Side-chain preferences of a nanobody modelled against toxin YoeB

YoeB is a bacterial toxin that halts translation by cleaving messenger RNA. The site considered here was a largely hydrophobic stretch of its strands, bordered by helices and loops bearing polar and charged side chains. All structures and binding outcomes described below were predicted by computation rather than measured.

Target sequence: MKITFVPNGWEDYVYWQTTDRKILKKINQLIDDITRDDPFTGIGKPEPLRHHLSGAWSRRINDEHRLVYLVSDDNLVILSARYHYDP

Starting nanobody sequence: QVQLQESGGGLVQPGGSLRLSCAASGFTLRTLYMSWVRQAPGEGREWVSVIIWSIGLTYYVDSVKGRFTIARDNVKNTLYLLMDSLKSDDTAVYYCAKLAVARDRRLRLYWGQGTQVTVSS

A model of the two together, with the target as the first chain:
């Protein structure tokens, strides 16, 4: 499976490299879990961004932050790795 | 503040074409994606297509691949859905949606009011 960081996702990832290594480590664990077998089950309480959304999913980094991603055509697209989704 | 306004829906015969537009206004810190979502009579909402705003990468649900094209106009801040080879199954209200980082730094999903597409003979 390919892994693609869009600019926003890459900026968030780099932000955590210098700000909080525990959060970065959690993000790495989530990405490993997403790419291992089923992208839509596993750790971090995977949830679709509501059933009326564009097929994007989230996993929980912590109470404040979410990993937001989309999987299509054997490609994992990391959209965001910072901030909370507010329905 | 943030508003999405769809237009371009209507009645069309099977095999016909329509172009939907979604004008976006209001301030967000960063747009992650915009998308089209549809809701057929008596059904739940179904995502149709998404465009990753920063890089223009597009995805489609299988049932519309090859028939629909999502596009953006960065100058007009407008999202489009070009629908060709329309079928009766495409009859639905089509909503524009935007996922963005808002001024308070939270992720928010914004919706338009929808535009009706009816495909019938």
């Amino acid at each position: 499976m390919k892994i693609t960081f869009v600019p926003n996702g890459w900026e968030d990832y780099v932000y955590w490299q210098t700000t909080d290594r525990k959060i970065l480590k959690k993000i790495n664990q989530l990405i490993d879990d997403i790419t291992r077998d089923d992208p839509f089950t596993g750790i971090g309480k995977p949830e679709p961004l509501r059933h009326h959304l564009s097929g994007a999913w989230s996993r929980r980094i912590n109470d404040e932050h979410r990993l937001v991603y989309l999987v299509s055509d054997d490609n994992l697209v990391i959209l965001s790795a910072r901030y909370h989704y507010d329905p | 503040q943030v508003q999405l306004q769809e237009s371009g829906g209507g009645l069309v015969q099977p095999g016909g074409s329509l172009r939907l537009s979604c004008a976006a206004s209001g301030f967000t810190l960063r747009t992650l994606y915009m998308s089209w979502v549809r809701q057929a009579p008596g059904e739940g909402r179904e995502w149709v297509s998404v465009i990753i705003w920063s890089i223009g990468l597009t995805y489609y649900v299988d049932s519309v691949k090859g028939r629909f094209t999502i596009a953006r106009d960065n100058v007009k801040n407008t999202l489009y859905l070009l629908m060709d080879s329309l079928k009766s199954d495409d009859t639905a209200v089509y909503y524009c949606a935007k996922l963005a980082v808002a001024r308070d730094r939270r992720l928010r999903l914004y919706w338009g009011q929808g535009t009706q597409v009816t495909v019938s003979s």

Residues were numbered sequentially along each chain, without an antibody numbering scheme. In the starting model, the binder's CDR1 loop reached target N8, E11 and S54, CDR2 lay over target V6, P7, L70 and L79, and CDR3 met the target's C-terminal segment. Each round made one or more swaps in the best design so far, called the reference, and was compared with it.

Round 1 made the swap L109M in CDR3, and the design ranked higher. Leucine had rested against target Y85, whereas methionine lay against target R50 and S54. Its longer, unbranched side chain may have reached that loop more easily. The variant became the reference.

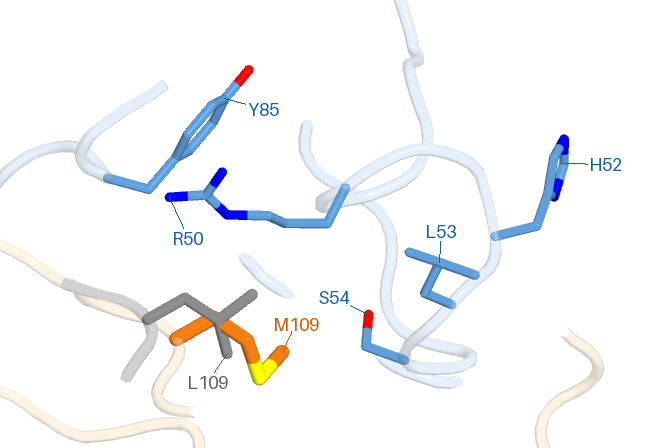
L109M, with the old side chain in gray, the new one in orange and target R50, H52, L53, S54 and Y85 in blue. Throughout, dashed lines are the polar contacts of just the one model drawn; the description keeps to bonds found in a majority of the models.

Round 2 combined R105K, R106E, L107W and M109E, all in CDR3, and ranked higher. Like the arginine before it, binder K105 touched target Y83, but it added a hydrogen bond to target N8 and salt bridges to E11 and D12. Binder W107 kept the leucine's contacts with target V68 and Y85 and added S80, while giving up backbone hydrogen bonds to H84 and D86. Binder E109 formed a salt bridge with target R50, hydrogen-bonded to Y85 and touched L53. Position 106 of the binder went from grazing the target's tail to having no stable partner.

The pose also shifted, with binder S35 and W47 gaining hydrogen bonds to the backbone of target L53 and H52, respectively. Complementary charges on either side of a broad aromatic ring plausibly explained the gain, although this round could credit no single swap. All four were carried forward.

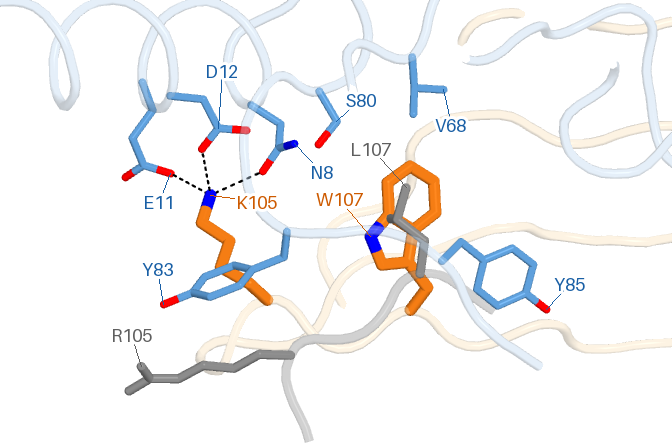
L107W and R105K, with target N8, E11, D12, V68, S80, Y83 and Y85.

In round 3, the CDR3 reversal W107L ranked lower than the reference. Leucine stayed on target Y85 and made a backbone hydrogen bond to H84, but lost the tryptophan's packing on V68 and S80. Binder K105 also lost its bonds to target N8, E11 and D12, suggesting that the large ring both covered the strand surface and helped position the loop.

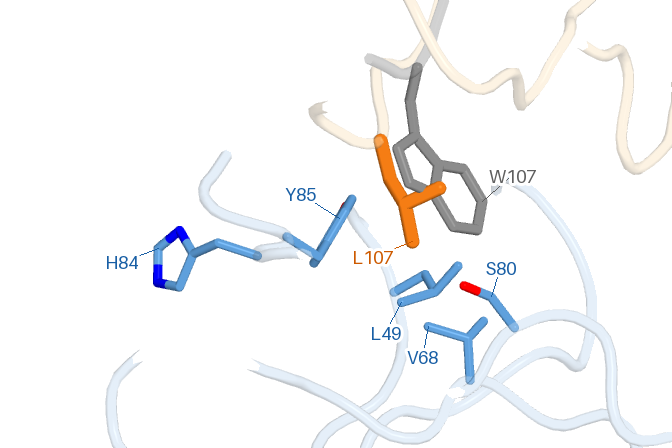
W107L, with target L49, V68, S80, H84 and Y85.

Round 4 introduced I55M in CDR2, which ranked lower. Isoleucine had only brushed target T4, V6 and V77, while methionine settled against T4 and V6. The closer contact did not account for the decline.

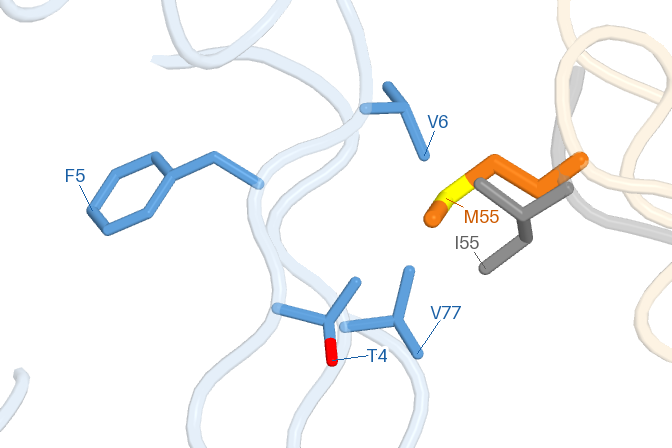
I55M, with target T4, F5, V6 and V77.

With R30K in CDR1, round 5 ranked far lower. Lysine preserved the arginine's contact with target N8 and salt bridge to E11, and added a hydrogen bond to N8. Elsewhere, however, binder K105 lost its bonds to target N8, E11 and D12, and binder E106 came near the like charge of target D86. The cost therefore seemed to lie in CDR3, which shared the acidic helix with the swapped residue.

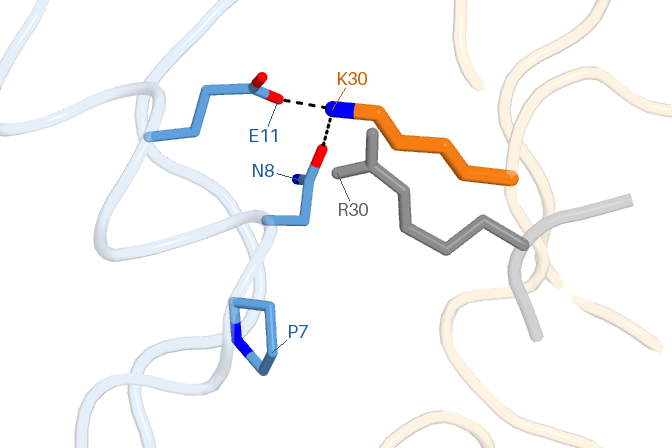
R30K, with target P7, N8 and E11.

Round 6 joined L29E in CDR1 with A100S, K105G and W107L in CDR3, and the result ranked lower. Binder positions 29 and 100 had no stable target contact before or after. Glycine, lacking a side chain, surrendered the lysine's salt bridges and merely skimmed target R82 and Y83, while leucine scarcely reached target V68 and S80. These losses were the likeliest cause, though the swaps could not be separated.

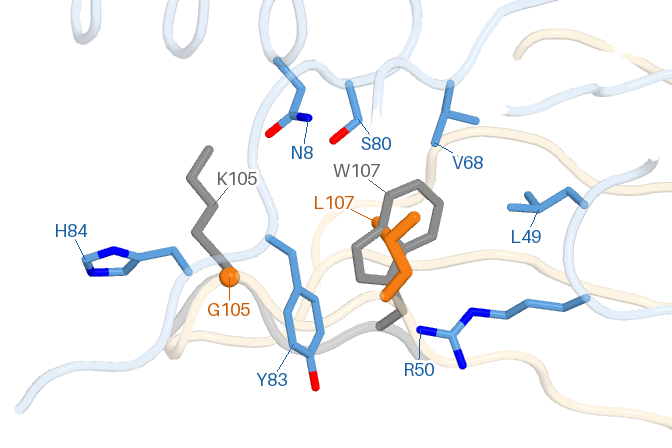
W107L and K105G, with target N8, L49, R50, V68, S80, Y83 and H84.

The swap in round 7, L99F in CDR3, ranked far lower. Leucine had touched target L53 and Y85. Phenylalanine kept Y85 but exchanged L53 for L49, and binder W107 picked up target Y83 and H84. The rigid ring may have crowded the loop, but the contacts alone did not explain so large a drop.

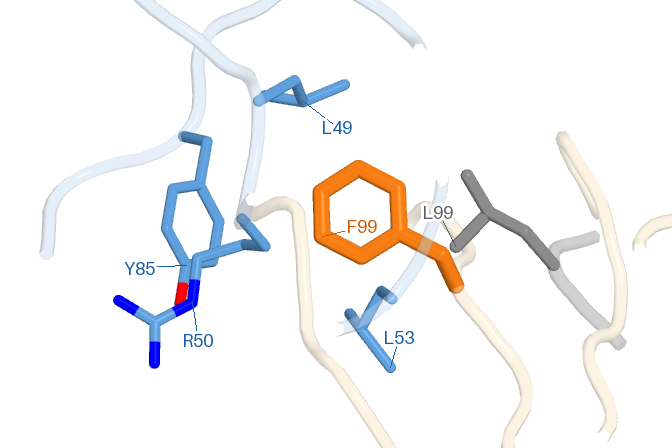
L99F, with target L49, R50, L53 and Y85.

Round 8 tested Y33H in CDR1 and ranked far lower. Histidine retained the tyrosine's packing on target L53 and S54 and its hydrogen bond to S54, but no longer reached target L79. The smaller, more polar ring probably left that hydrophobic residue less well covered.

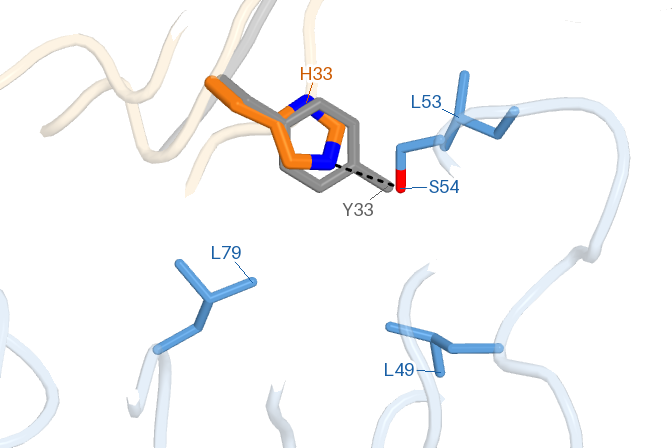
Y33H, with target L49, L53, S54 and L79.

S54G in the binder's CDR2, made in round 9, ranked far lower. Serine had sat against target P7, whereas glycine found no lasting contact, and binder K105 lost its salt bridge to target E11. Besides removing a small contact, glycine may have made the loop more flexible and costlier to hold in place.

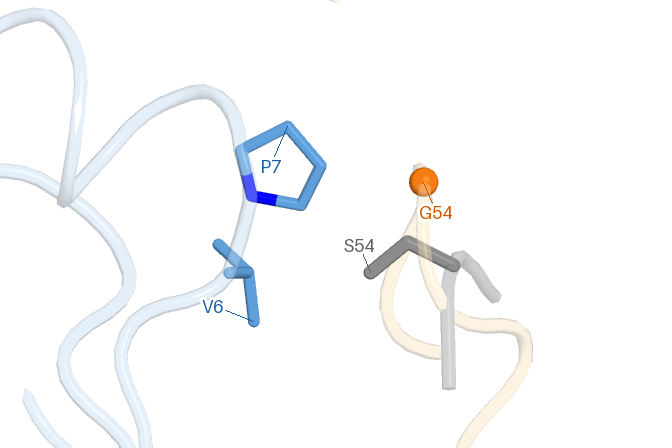
Binder S54G, with target V6 and P7.

Round 10 brought together L32S in CDR1, T58Q in CDR2, and V101K and W107M in CDR3. It ranked far lower. In the reference, binder L32 touched target N8, binder V101 grazed it, binder T58 had no stable partner, and binder W107 covered target V68, S80 and Y85. The variant could not be placed reliably on the target, so its contacts were unknown and no one swap could be blamed.

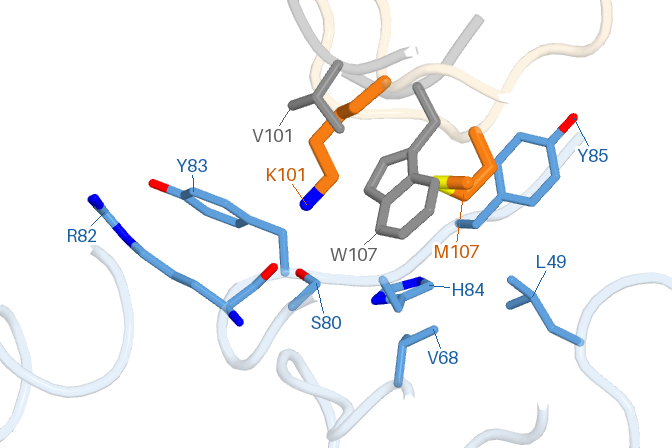
W107M and V101K, with the variant laid onto the earlier design's pose beside target L49, V68, S80 and R82 to Y85.

Round 11 made Y33L in CDR1, I52W and I55M in CDR2, and E109I in CDR3, a combination that ranked far lower. In a shifted pose, binder L33 touched target H52 and L53 but lost the tyrosine's hold on S54 and L79. Binder W52 kept target L79 and added L53, while binder M55 remained at the margin. Binder I109 touched only target H52 and could supply neither the salt bridge to R50 nor the hydrogen bond to Y85. Hydrophobic contact appeared to be a poor replacement for these polar bonds.

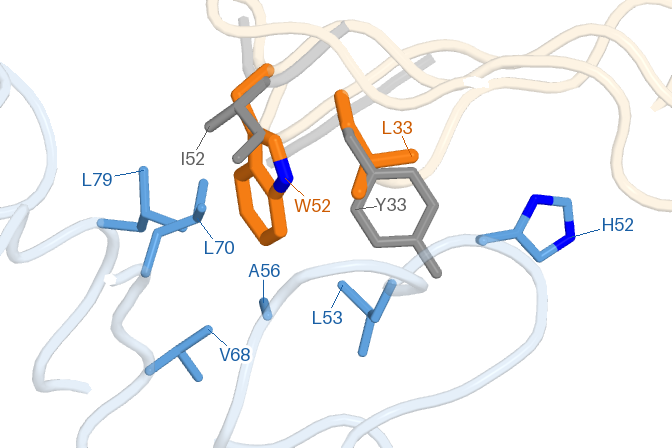
I52W and Y33L, with the old binder laid onto the new pose beside target H52, L53, A56, V68, L70 and L79.

In round 12, W53E in CDR2 ranked higher. Neither side chain made stable contact with the target. Elsewhere, binder V37, I52 and I55 gained packing on target L53, L70 and T4, respectively, while binder E109 lost its hydrogen bond to target Y85. The benefit was presumably indirect, perhaps because glutamate suited an outward-facing position and let its neighbours settle. This design became the reference.

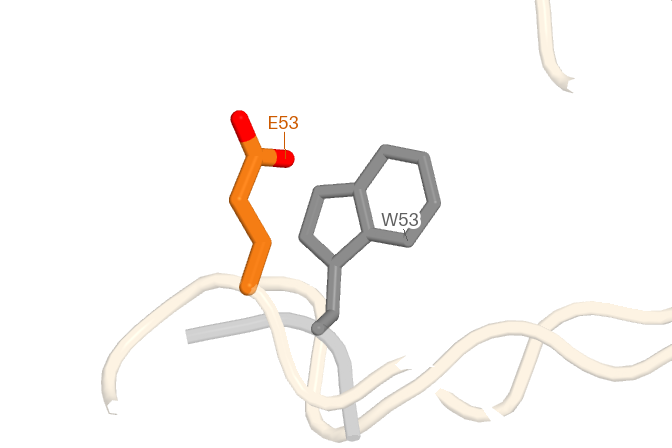
W53E, with no target residue near enough to be drawn.

Round 13 paired S54G and I55V in the binder's CDR2 with K105R and E109L in CDR3, and ranked far lower. The pose moved. Glycine hardly touched target P7, and valine kept target V6 without the isoleucine's reach to T4 and V77. Arginine lost the lysine's salt bridges and lay near the positive target R82, while leucine lacked the glutamate's pairing with target R50 and only brushed H51. Thinner packing and poorer charge matching probably both contributed.

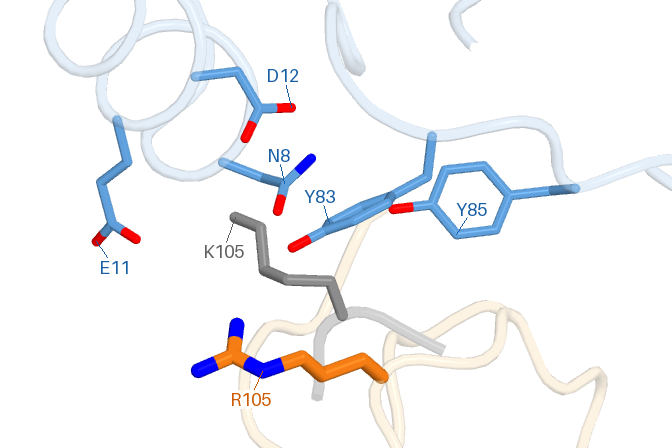
K105R, with target N8, E11, D12, Y83 and Y85.

L57D in CDR2 left the ranking about level in round 14. Leucine had lightly touched target S72, N75 and V77, and aspartate formed a hydrogen bond to N75. At the edge of an interface, such a bond may do little more than replace one to water. The swap was not kept.

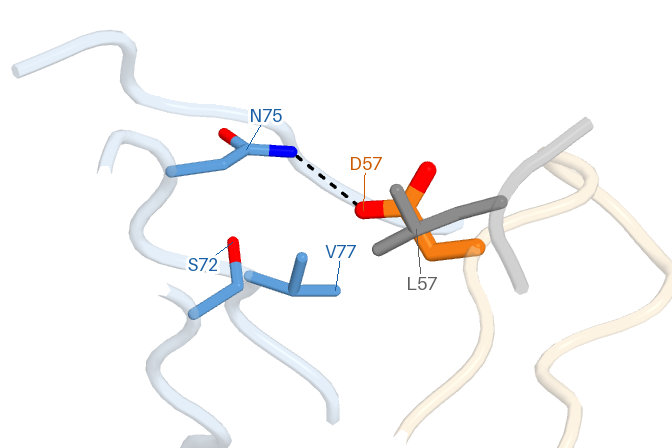
L57D, with target S72, N75 and V77.

Round 15 made V101G in CDR3, and the design ranked far lower. Valine had only grazed target N8, and glycine had no stable contact. Binder W107 now touched target N8, while binder W47 lost its backbone bond to target H52, and binder I52 and I55 came away from target L70 and T4. These distant changes suggested that valine mattered chiefly by supporting the shape of the loop.

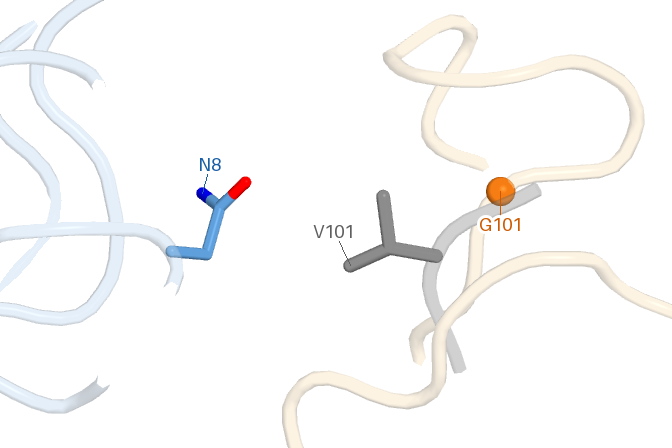
V101G, with target N8.

Round 16 repeated W107L in CDR3, now on the reference carrying E53, and it ranked far lower. Leucine still met target V68, S80 and Y85, but lacked the tryptophan's reach to L49 and R50. Binder W47 lost its backbone bond to target H52 and packing on L53, and binder I52 left target L70. As in round 3, leucine seemed too small to span the surface that tryptophan covered.

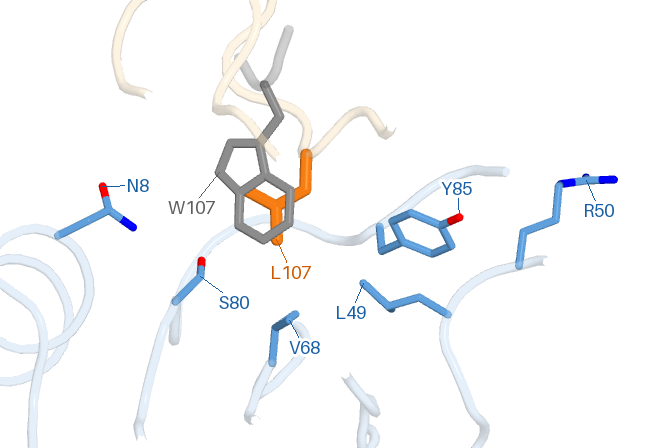
W107L, with target N8, L49, R50, V68, S80 and Y85.

In round 17, R30K in CDR1 accompanied K105R, W107L and E109L in CDR3, and the variant ranked far lower. Binder K30 reproduced the arginine's contacts with target N8 and E11. Binder R105, however, kept only target Y83, binder L107 kept only target V68 and Y85, and binder L109 traded the salt bridge to target R50 for packing on H51 and H52. Losing the CDR3 charge pairs and the ring together was a plausible cause, though R30K had also been costly alone.

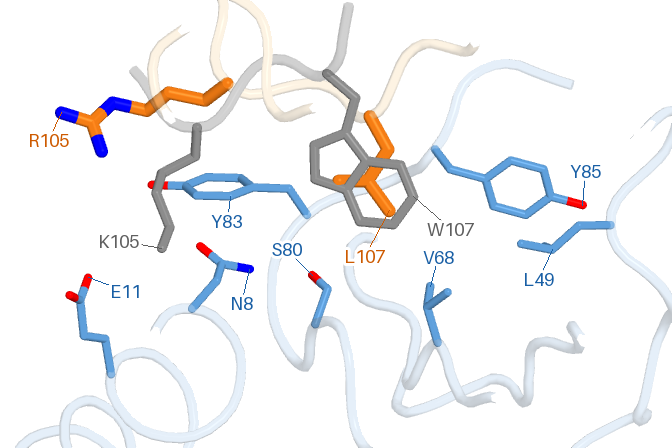
W107L and K105R, with target N8, E11, L49, V68, S80, Y83 and Y85.

The best design overall was that of round 12, which differed from the start by W53E, R105K, R106E, L107W and L109E. It ranked far higher than the starting nanobody, and its interface was predicted with confidence.

Final sequence: QVQLQESGGGLVQPGGSLRLSCAASGFTLRTLYMSWVRQAPGEGREWVSVIIESIGLTYYVDSVKGRFTIARDNVKNTLYLLMDSLKSDDTAVYYCAKLAVARDKEWREYWGQGTQVTVSS

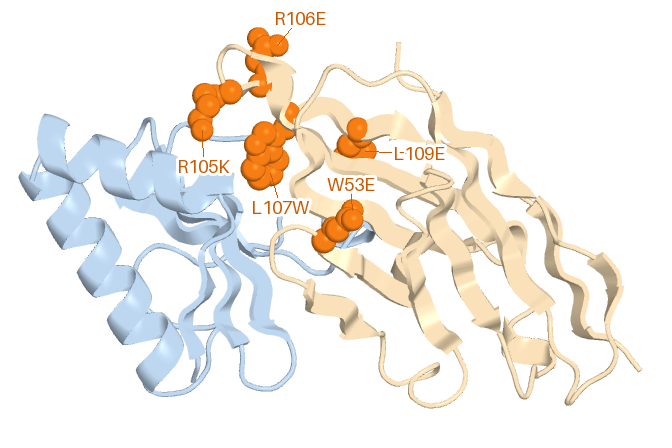
The whole final complex, with the target in pale blue, the binder in pale orange and the side chains that differ from the start as orange spheres.

The predictions favored a CDR3 with a large aromatic residue flanked by opposite charges. Binder W107 spanned target L49, R50, V68, S80 and Y85, and reversing it alone lowered the ranking both times. Binder K105 paired with target E11 and D12, and binder E109 with target R50, although neither was tested in isolation. Single swaps also supported the binder's arginine at 30 by the acidic helix, tyrosine at 33 reaching target L79, serine at 54 against target P7, and branched hydrophobic residues at 55, 99 and 101. Glutamate was preferred to tryptophan at binder position 53, away from the target. The binder's framework residues V37, W47 and W111, never varied, gathered around target L53.

The changes to avoid, by these predictions, were glycine at binder positions 54 and 101, smaller side chains at 33 and 107, a ring at 99, and combinations that removed the CDR3 charge pairs. Even a swap that kept its charge and local contacts, as R30K did, could weaken predicted binding.